User: How does a binder grip a surface where greasy, aromatic strands lie between acidic loops? The target is dTDP-4-dehydrorhamnose 3,5-epimerase.

Target sequence: MKITETDIPGVLIIDPDVHGDKRGWFMETWQQKRYEEAGIVDTFVQDNMAMSCHGILRGLHLQHPHAQGKLVQVIMGEVFDVAVDVRRDSPYFGQWVGVILSGDTRRQLWVPAGFAHGYVVTSNQAIFSYKCTELYNPQTELSIRWDDEDIGIDWPIVGKPSLSDKDAEAPALKDIAEDRLPEYQP

Starting nanobody: QVQLVESGGGLVQAGGSLRLSCGASGTIFSISRMGWYRQASGKQRELVASIREDGEIKYADSVKGRFTISRDNAKNTVYLQMNSLKPEDTAVYYCKATFRRPIYNTNYWGQGTQVTVSS

Folding the sequences together gives this model.
Amino acid sequence: MKITETDIPGVLIIDPDVHGDKRGWFMETWQQKRYEEAGIVDTFVQDNMAMSCHGILRGLHLQHPHAQGKLVQVIMGEVFDVAVDVRRDSPYFGQWVGVILSGDTRRQLWVPAGFAHGYVVTSNQAIFSYKCTELYNPQTELSIRWDDEDIGIDWPIVGKPSLSDKDAEAPALKDIAEDRLPEYQP
Amino acid sequence: QVQLVESGGGLVQAGGSLRLSCGASGTIFSISRMGWYRQASGKQRELVASIREDGEIKYADSVKGRFTISRDNAKNTVYLQMNSLKPEDTAVYYCKATFRRPIYNTNYWGQGTQVTVSS
């Protein structure tokens, strides 16, 4: 299992081992001991799966309070997946990591609690799967505008993505009251 | 880790010129996009100019013909030549760059440099 530490501490890229022969292949998508050794020590309590077509963008989303860490992967297809540091007083506030995740690479992204998350489907369709460290809580969910100028995500798409009404109407990061954002803990 | 450091700001009279520089330091693989943004007091931050690694350039309408963006890839540095400066160009100017790492992209903002244009 290969771990890549990104420019934002705590945001990790995981390349799991894949074991194959004539019959097919096998991989661990999560294993508590091995992932704890990599620094993913949180308890996972909810798993989600979504299918989306080309050009669908979901995000940017977080929960606070009841923040979620997310271990994300693509089962089929390809997405550009983004984690954004939105912790107030973080030296990385507004910085993002964007990575191509696909069923072919089997690559995973660890998005710590306190980060906003989103992705855009770059294949014809994609099946997106993730594990969460906290239950979904609609009353503490926040949305941040996908094309926020201060965050400045360089989405690898031409033209406008397809968005839910909620995501299309999301506020810019600067328009969110600071006390609604998670705190950075050095 | 990467730092972006702006320089070349200051006080200048209307009609004058300034050249801003922004150098990237740290572990750098490649830089896909570099740009200049500005934020005037009480206003939202706005794009001034950007330049991609493939040479595509974009300018805000308010600065076309007066400002020129360029980059020196060997030095990981972006420049903004600002000519015919006007009082409305007064702002904090921020450098931003998108970096390619082997398997992911990320961005950095500089701390900003003040440009003040007096009448």

Model: It has to cover the nonpolar patch while offering partners to carboxylates and exposed backbone. Here CDR3 lies across target Trp96 to Val99, while binder Arg101 and Arg33 pair with target Asp7 and Asp154, respectively. Numbering is sequential along each chain, not an antibody scheme. All structures and verdicts on binding are computed, not measured.

User: Does F29Y bind more tightly or more loosely than the starting design?

Model: More tightly, by prediction, so it becomes the current lead. Neither phenylalanine nor tyrosine at this CDR1 position touches the target steadily, so the contacts don't explain the gain.

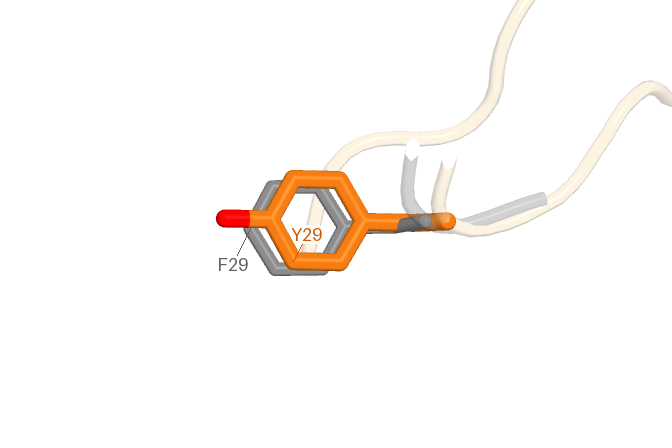
F29Y, with the old side chain gray and the new orange; target residues, blue in close-ups, are too distant to appear. In every panel, a dashed line is a polar contact in that particular model; only those that persist from model to model count as bonds in the text.

User: If we make R33F+N107K, do we lose affinity?

Model: Yes, predicted affinity falls sharply. Binder Arg33 in CDR1 supplies the salt bridge to target Asp154, and Asn107 in CDR3 hydrogen-bonds to target Gln95, Trp96 and Ile151. The variant cannot be placed reliably, so its contacts are unknown, and either substitution could be responsible.

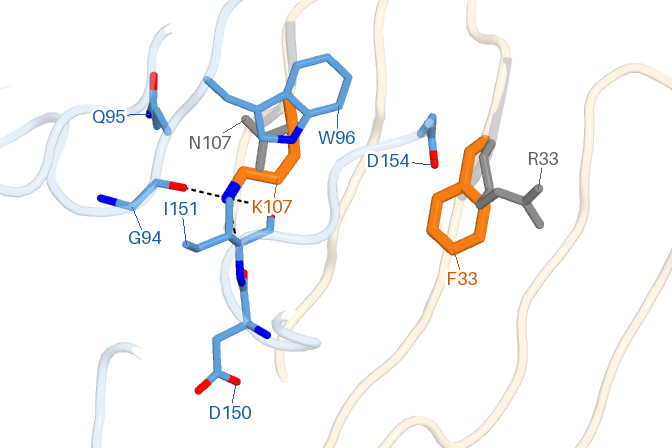
R33F+N107K, with target Gln95, Trp96, Ile151 and Asp154.

User: Does T98R+I103V undermine what the current lead does well?

Model: Yes, severely, in the model. In CDR3, Thr98 rests on target Trp96, whereas Arg98 lies against target Asp154, which loses its salt bridge to binder Arg33. Shortening binder Ile103 to valine keeps target Thr4 and Arg107 but gives up Ile13. Poorer nonpolar coverage may contribute.

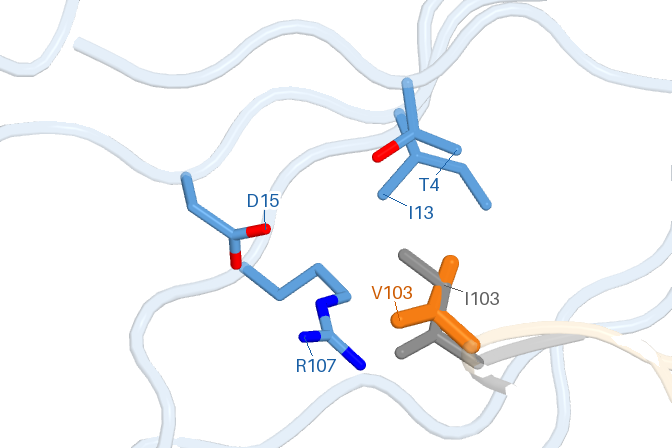
I103V, with target Thr4, Ile13 and Arg107.

User: Is binding tighter or looser with S32A+Y104G?

Model: It is predicted to be looser. Binder position 32, in CDR1, only grazes target Asp154 either way. Tyr104 in CDR3 covers target Thr6, Ile13, Val97 and Val99 and hydrogen-bonds to Asp7. Glycine hardly reaches that patch and the binder shifts, suggesting that a side chain here helps seat the loop.

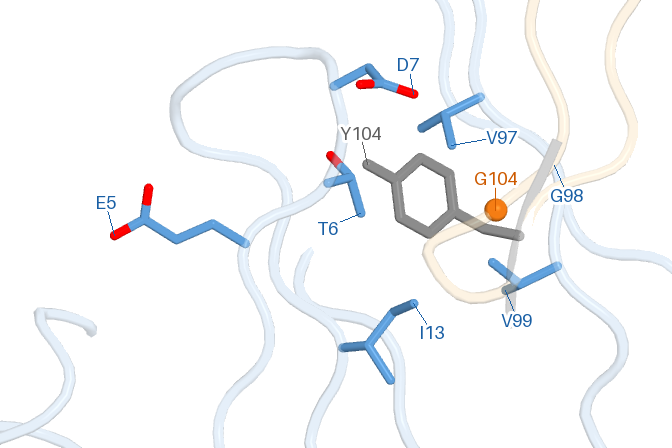
Y104G, with target Asp7, Ile13, Val97 and Val99.

User: Does Y104N+N105I cost affinity?

Model: Yes, computed affinity drops steeply. The pair removes the binder's Tyr104 ring and replaces neighbouring Asn105, which rests on target Trp96 and pairs backbone to backbone with target Gly98. No trustworthy arrangement emerges, and this trial cannot separate the two effects.

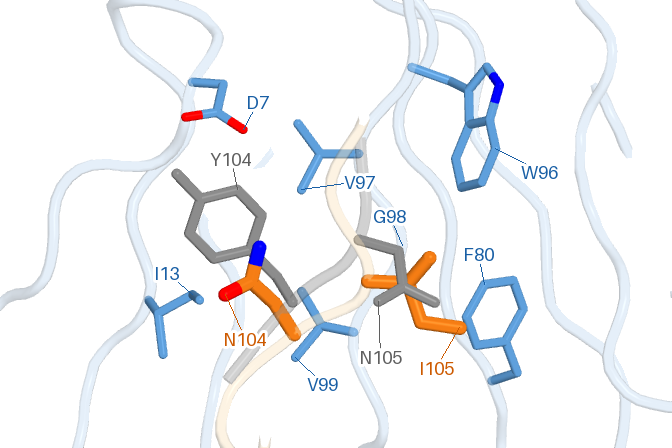
Y104N+N105I, with target Asp7, Trp96 and Gly98.

User: Does R101Y undermine the current lead?

Model: Yes, predicted binding is much weaker. Tyrosine at this CDR3 position touches and hydrogen-bonds to target Asp7, but cannot reproduce arginine's salt bridge. The bridge from binder Arg33 to target Asp154 also goes, though new hydrogen bonds form elsewhere. Positive charge probably matters beside Asp7.

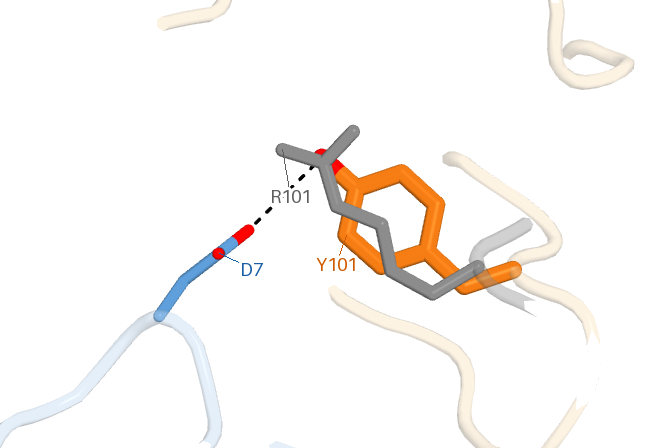
R101Y, with target Asp7.

User: Does N105G+N107G tighten or loosen the hold?

Model: It loosens the modelled hold greatly. Binder Gly105 keeps the backbone bond to target Gly98 but no longer covers Trp96. Binder Gly107 merely brushes target Gln95 and Trp96, without asparagine's hydrogen bonds. Two glycines may also make CDR3 floppier and costlier to order.

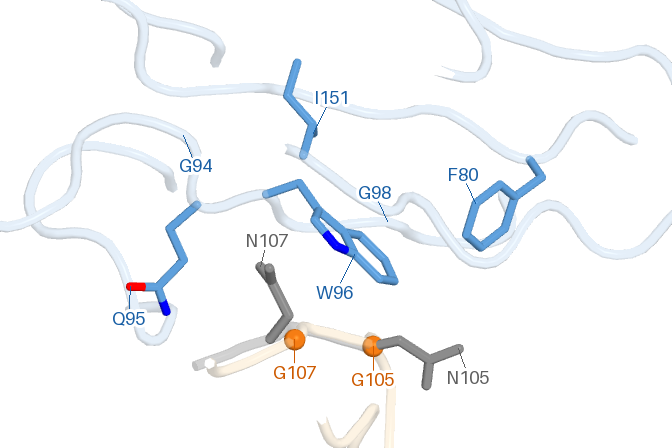
N105G+N107G, with target Gln95, Trp96, Gly98 and Ile151.

User: If we make K96R+Y104N, do we lose affinity?

Model: No, we gain it, by prediction, and this becomes the current lead, with F29Y retained. At the base of CDR3, Lys96 hydrogen-bonds to the backbone of target Gly152; Arg96 instead reaches that of Asp150 and Ile151, plausibly because its guanidinium can span neighbouring carbonyls. Binder Asn104 covers less than tyrosine but keeps the hydrogen bonds to target Asp7 and contact with Val97.

Elsewhere, binder Ser32 bonds to target Asp154 and framework Tyr37 and Leu47 engage target Glu149, while binder Ile103 loses some packing. Neither substitution can be credited alone.

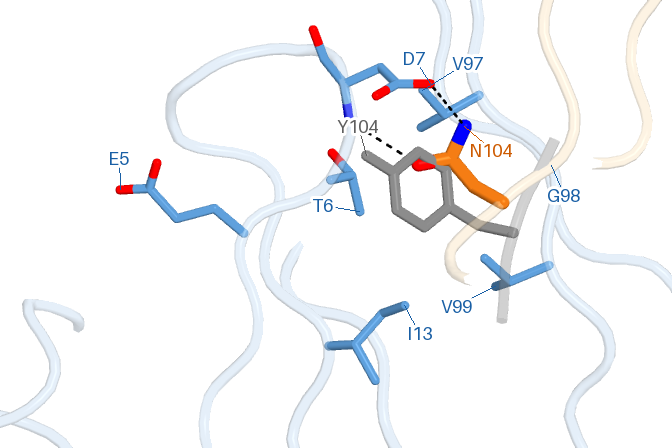
Y104N, with target Asp7, Ile13, Val97 and Val99.

User: Does T98F+N104Y undermine this lead?

Model: Yes, heavily, according to the prediction. Binder Tyr104 regains its broad packing, while Phe98 touches target Trp96 and Gly152 in place of threonine's Trp96 and Asp154. Binder Asn107 loses its bonds to the backbone of target Ile151 and Gly152, perhaps because the phenyl ring crowds that loop.

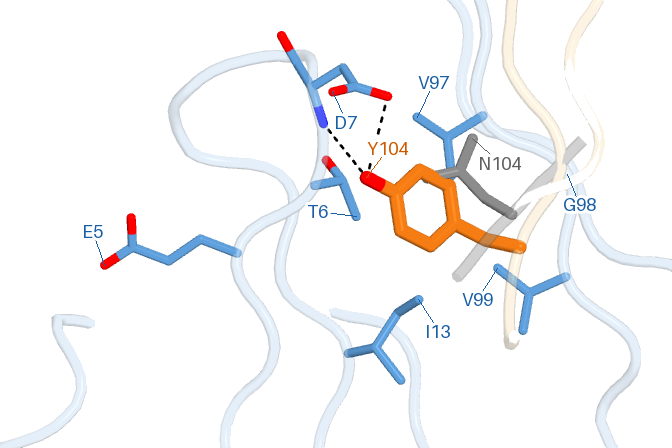
N104Y, with target Thr6, Asp7, Ile13 and Val97.

User: Does N104Y+T106S bind more tightly or more loosely?

Model: More loosely, in the model. Binder Tyr104 again reaches target Thr6 and Ile13. Nearby in CDR3, Ser106 hydrogen-bonds to target Asp7 rather than the Trp96 backbone that threonine holds, and binder Asn107 releases target Ile151. Extra ring packing apparently does not guarantee improvement.

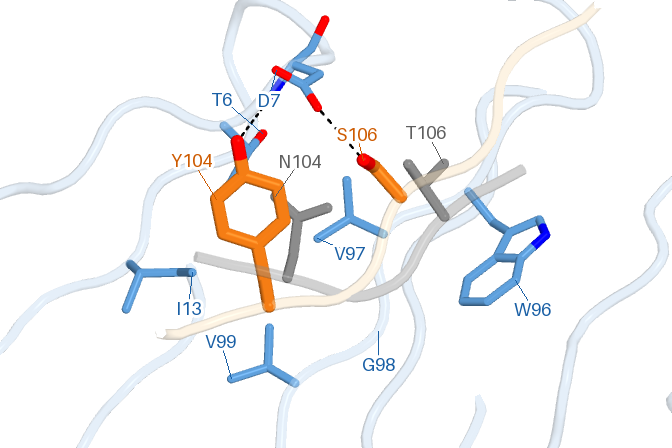
N104Y+T106S, with target Asp7, Ile13 and Trp96.

User: Would T98F+N105Y lower affinity?

Model: Yes, expected affinity falls. Binder Phe98 again trades target Asp154 for Gly152. Binder Tyr105 keeps asparagine's contacts with target Phe80, Trp96 and Gly98 and adds Pro156. However, Arg52 in CDR2 loses its salt bridge to target Asp154, and binder Asn104 loses some contact with target Asp7, which may outweigh the added packing.

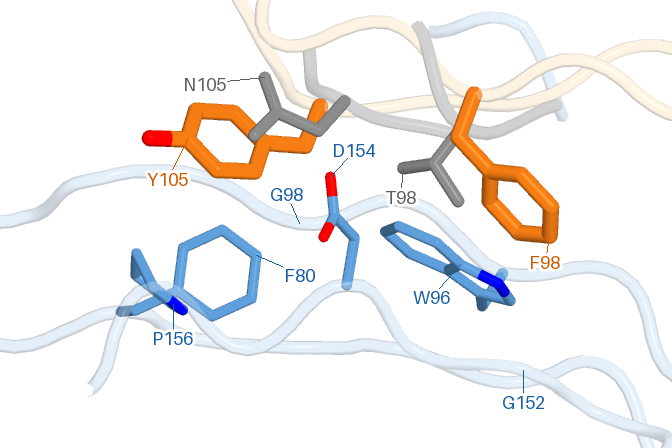
T98F+N105Y, with target Phe80, Trp96, Gly152 and Pro156.

User: Does T106I undercut the current lead?

Model: Yes, computed binding is far weaker. Isoleucine still touches target Asp7, but it has no hydroxyl, and threonine's hydrogen bond to the target's Trp96 backbone disappears. So does the binder's Arg52 salt bridge. Since serine also misses that backbone bond, threonine's hydroxyl and branched shape may work together.

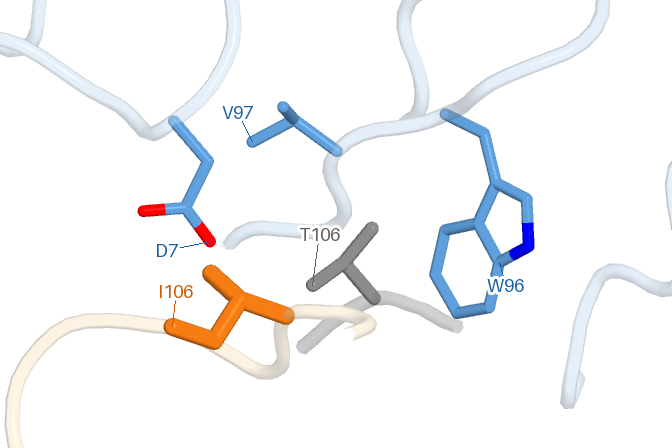
T106I, with target Asp7, Trp96 and Val97.

User: Is T106S+N107Q a tighter or a looser binder?

Model: Much looser, by prediction. Binder Ser106 moves from target Asp7 to touch Trp96 and bond to the Gly98 backbone. The longer Gln107 bonds to the backbone of target Trp96 instead of Ile151 and Gly152. The binder shifts and loses its Arg52 and Arg101 salt bridges, suggesting that even conservative substitutions can upset this loop's geometry.

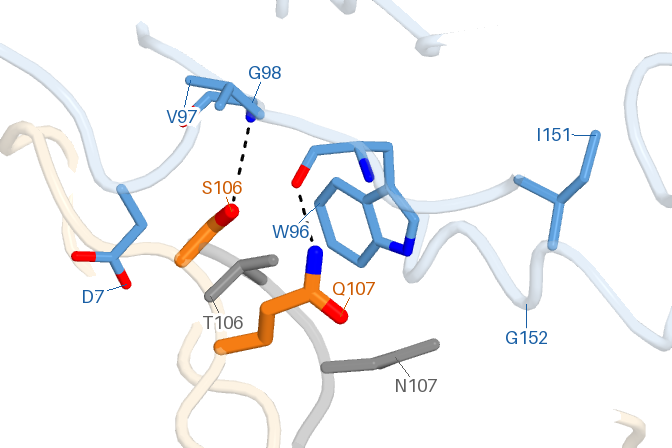
T106S+N107Q, with target Trp96, Gly98, Ile151 and Gly152.

User: Do we give up affinity with E53N+N105Y?

Model: Yes, the predicted loss is large. Binder position 53, in CDR2, has no lasting target contact before or after, and Tyr105 keeps asparagine's partners. Binder Arg96 and Asn104 lose bonds to the backbone of target Asp150 and Asp7, respectively, so the harm may be indirect.

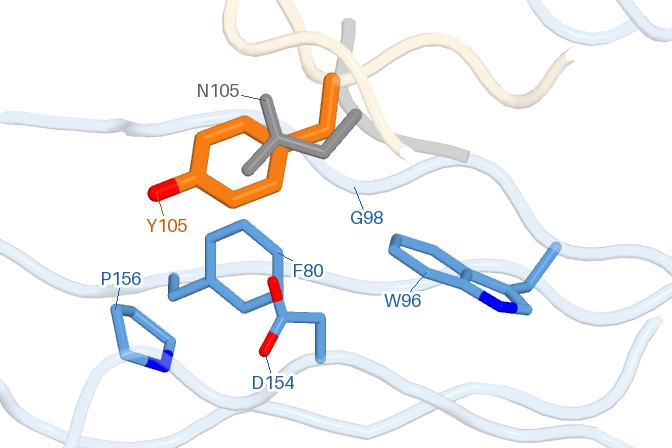
N105Y, with target Phe80, Trp96 and Gly98.

User: Does S32Y+R33N undermine what the current lead does well?

Model: Yes, modelled binding suffers badly. Binder Ser32 and Arg33 hold target Asp154 through a hydrogen bond and a salt bridge. Adding bulk while removing charge plausibly spoils that arrangement, but the variant's placement is too uncertain to describe new contacts.

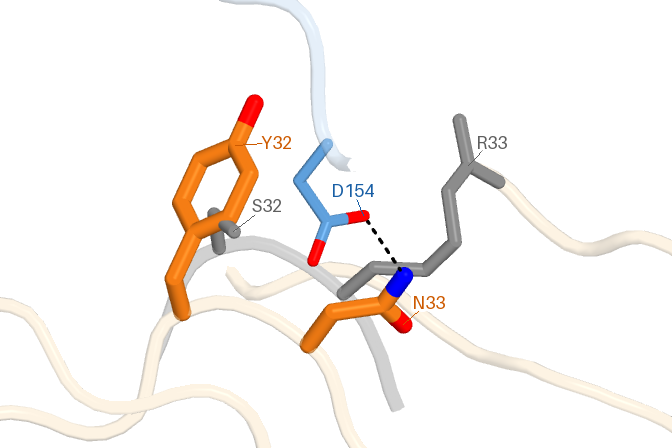
S32Y+R33N, with target Asp154.

User: Which design comes out best overall?

Model: The one carrying F29Y+K96R+Y104N. It is predicted to bind better than the start, with a confidently modelled interface.

Its sequence: QVQLVESGGGLVQAGGSLRLSCGASGTIYSISRMGWYRQASGKQRELVASIREDGEIKYADSVKGRFTISRDNAKNTVYLQMNSLKPEDTAVYYCRATFRRPINNTNYWGQGTQVTVSS

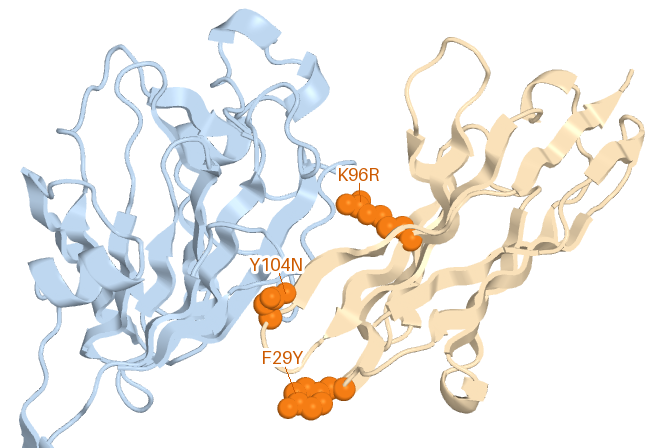
The final complex, with the target pale blue, the binder pale orange and the side chains from F29Y+K96R+Y104N as orange spheres.

User: What does this target want from a binder?

Model: The predictions favor positive charges facing its acidic loops: binder Arg101 at target Asp7, binder Arg33 and Arg52 at target Asp154, and binder Lys58 at target Glu149. Binder Ser32 adds a hydrogen bond to Asp154, and binder Arg96 holds the backbone of that same target loop.

Across the strands, they favor compact polar side chains. Binder Thr98, Asn105, Thr106 and Asn107 surround target Trp96, the last three bonding to target backbone. Binder Asn104 serves well in combination with Arg96, and Tyr29 helps without an evident contact.

They argue against neutralizing binder Arg101 or putting isoleucine at 106. Replacing binder Arg33 or Asn107, enlarging positions 98 or 105, and introducing glycines into CDR3 also look unfavorable, although that evidence comes only from paired substitutions.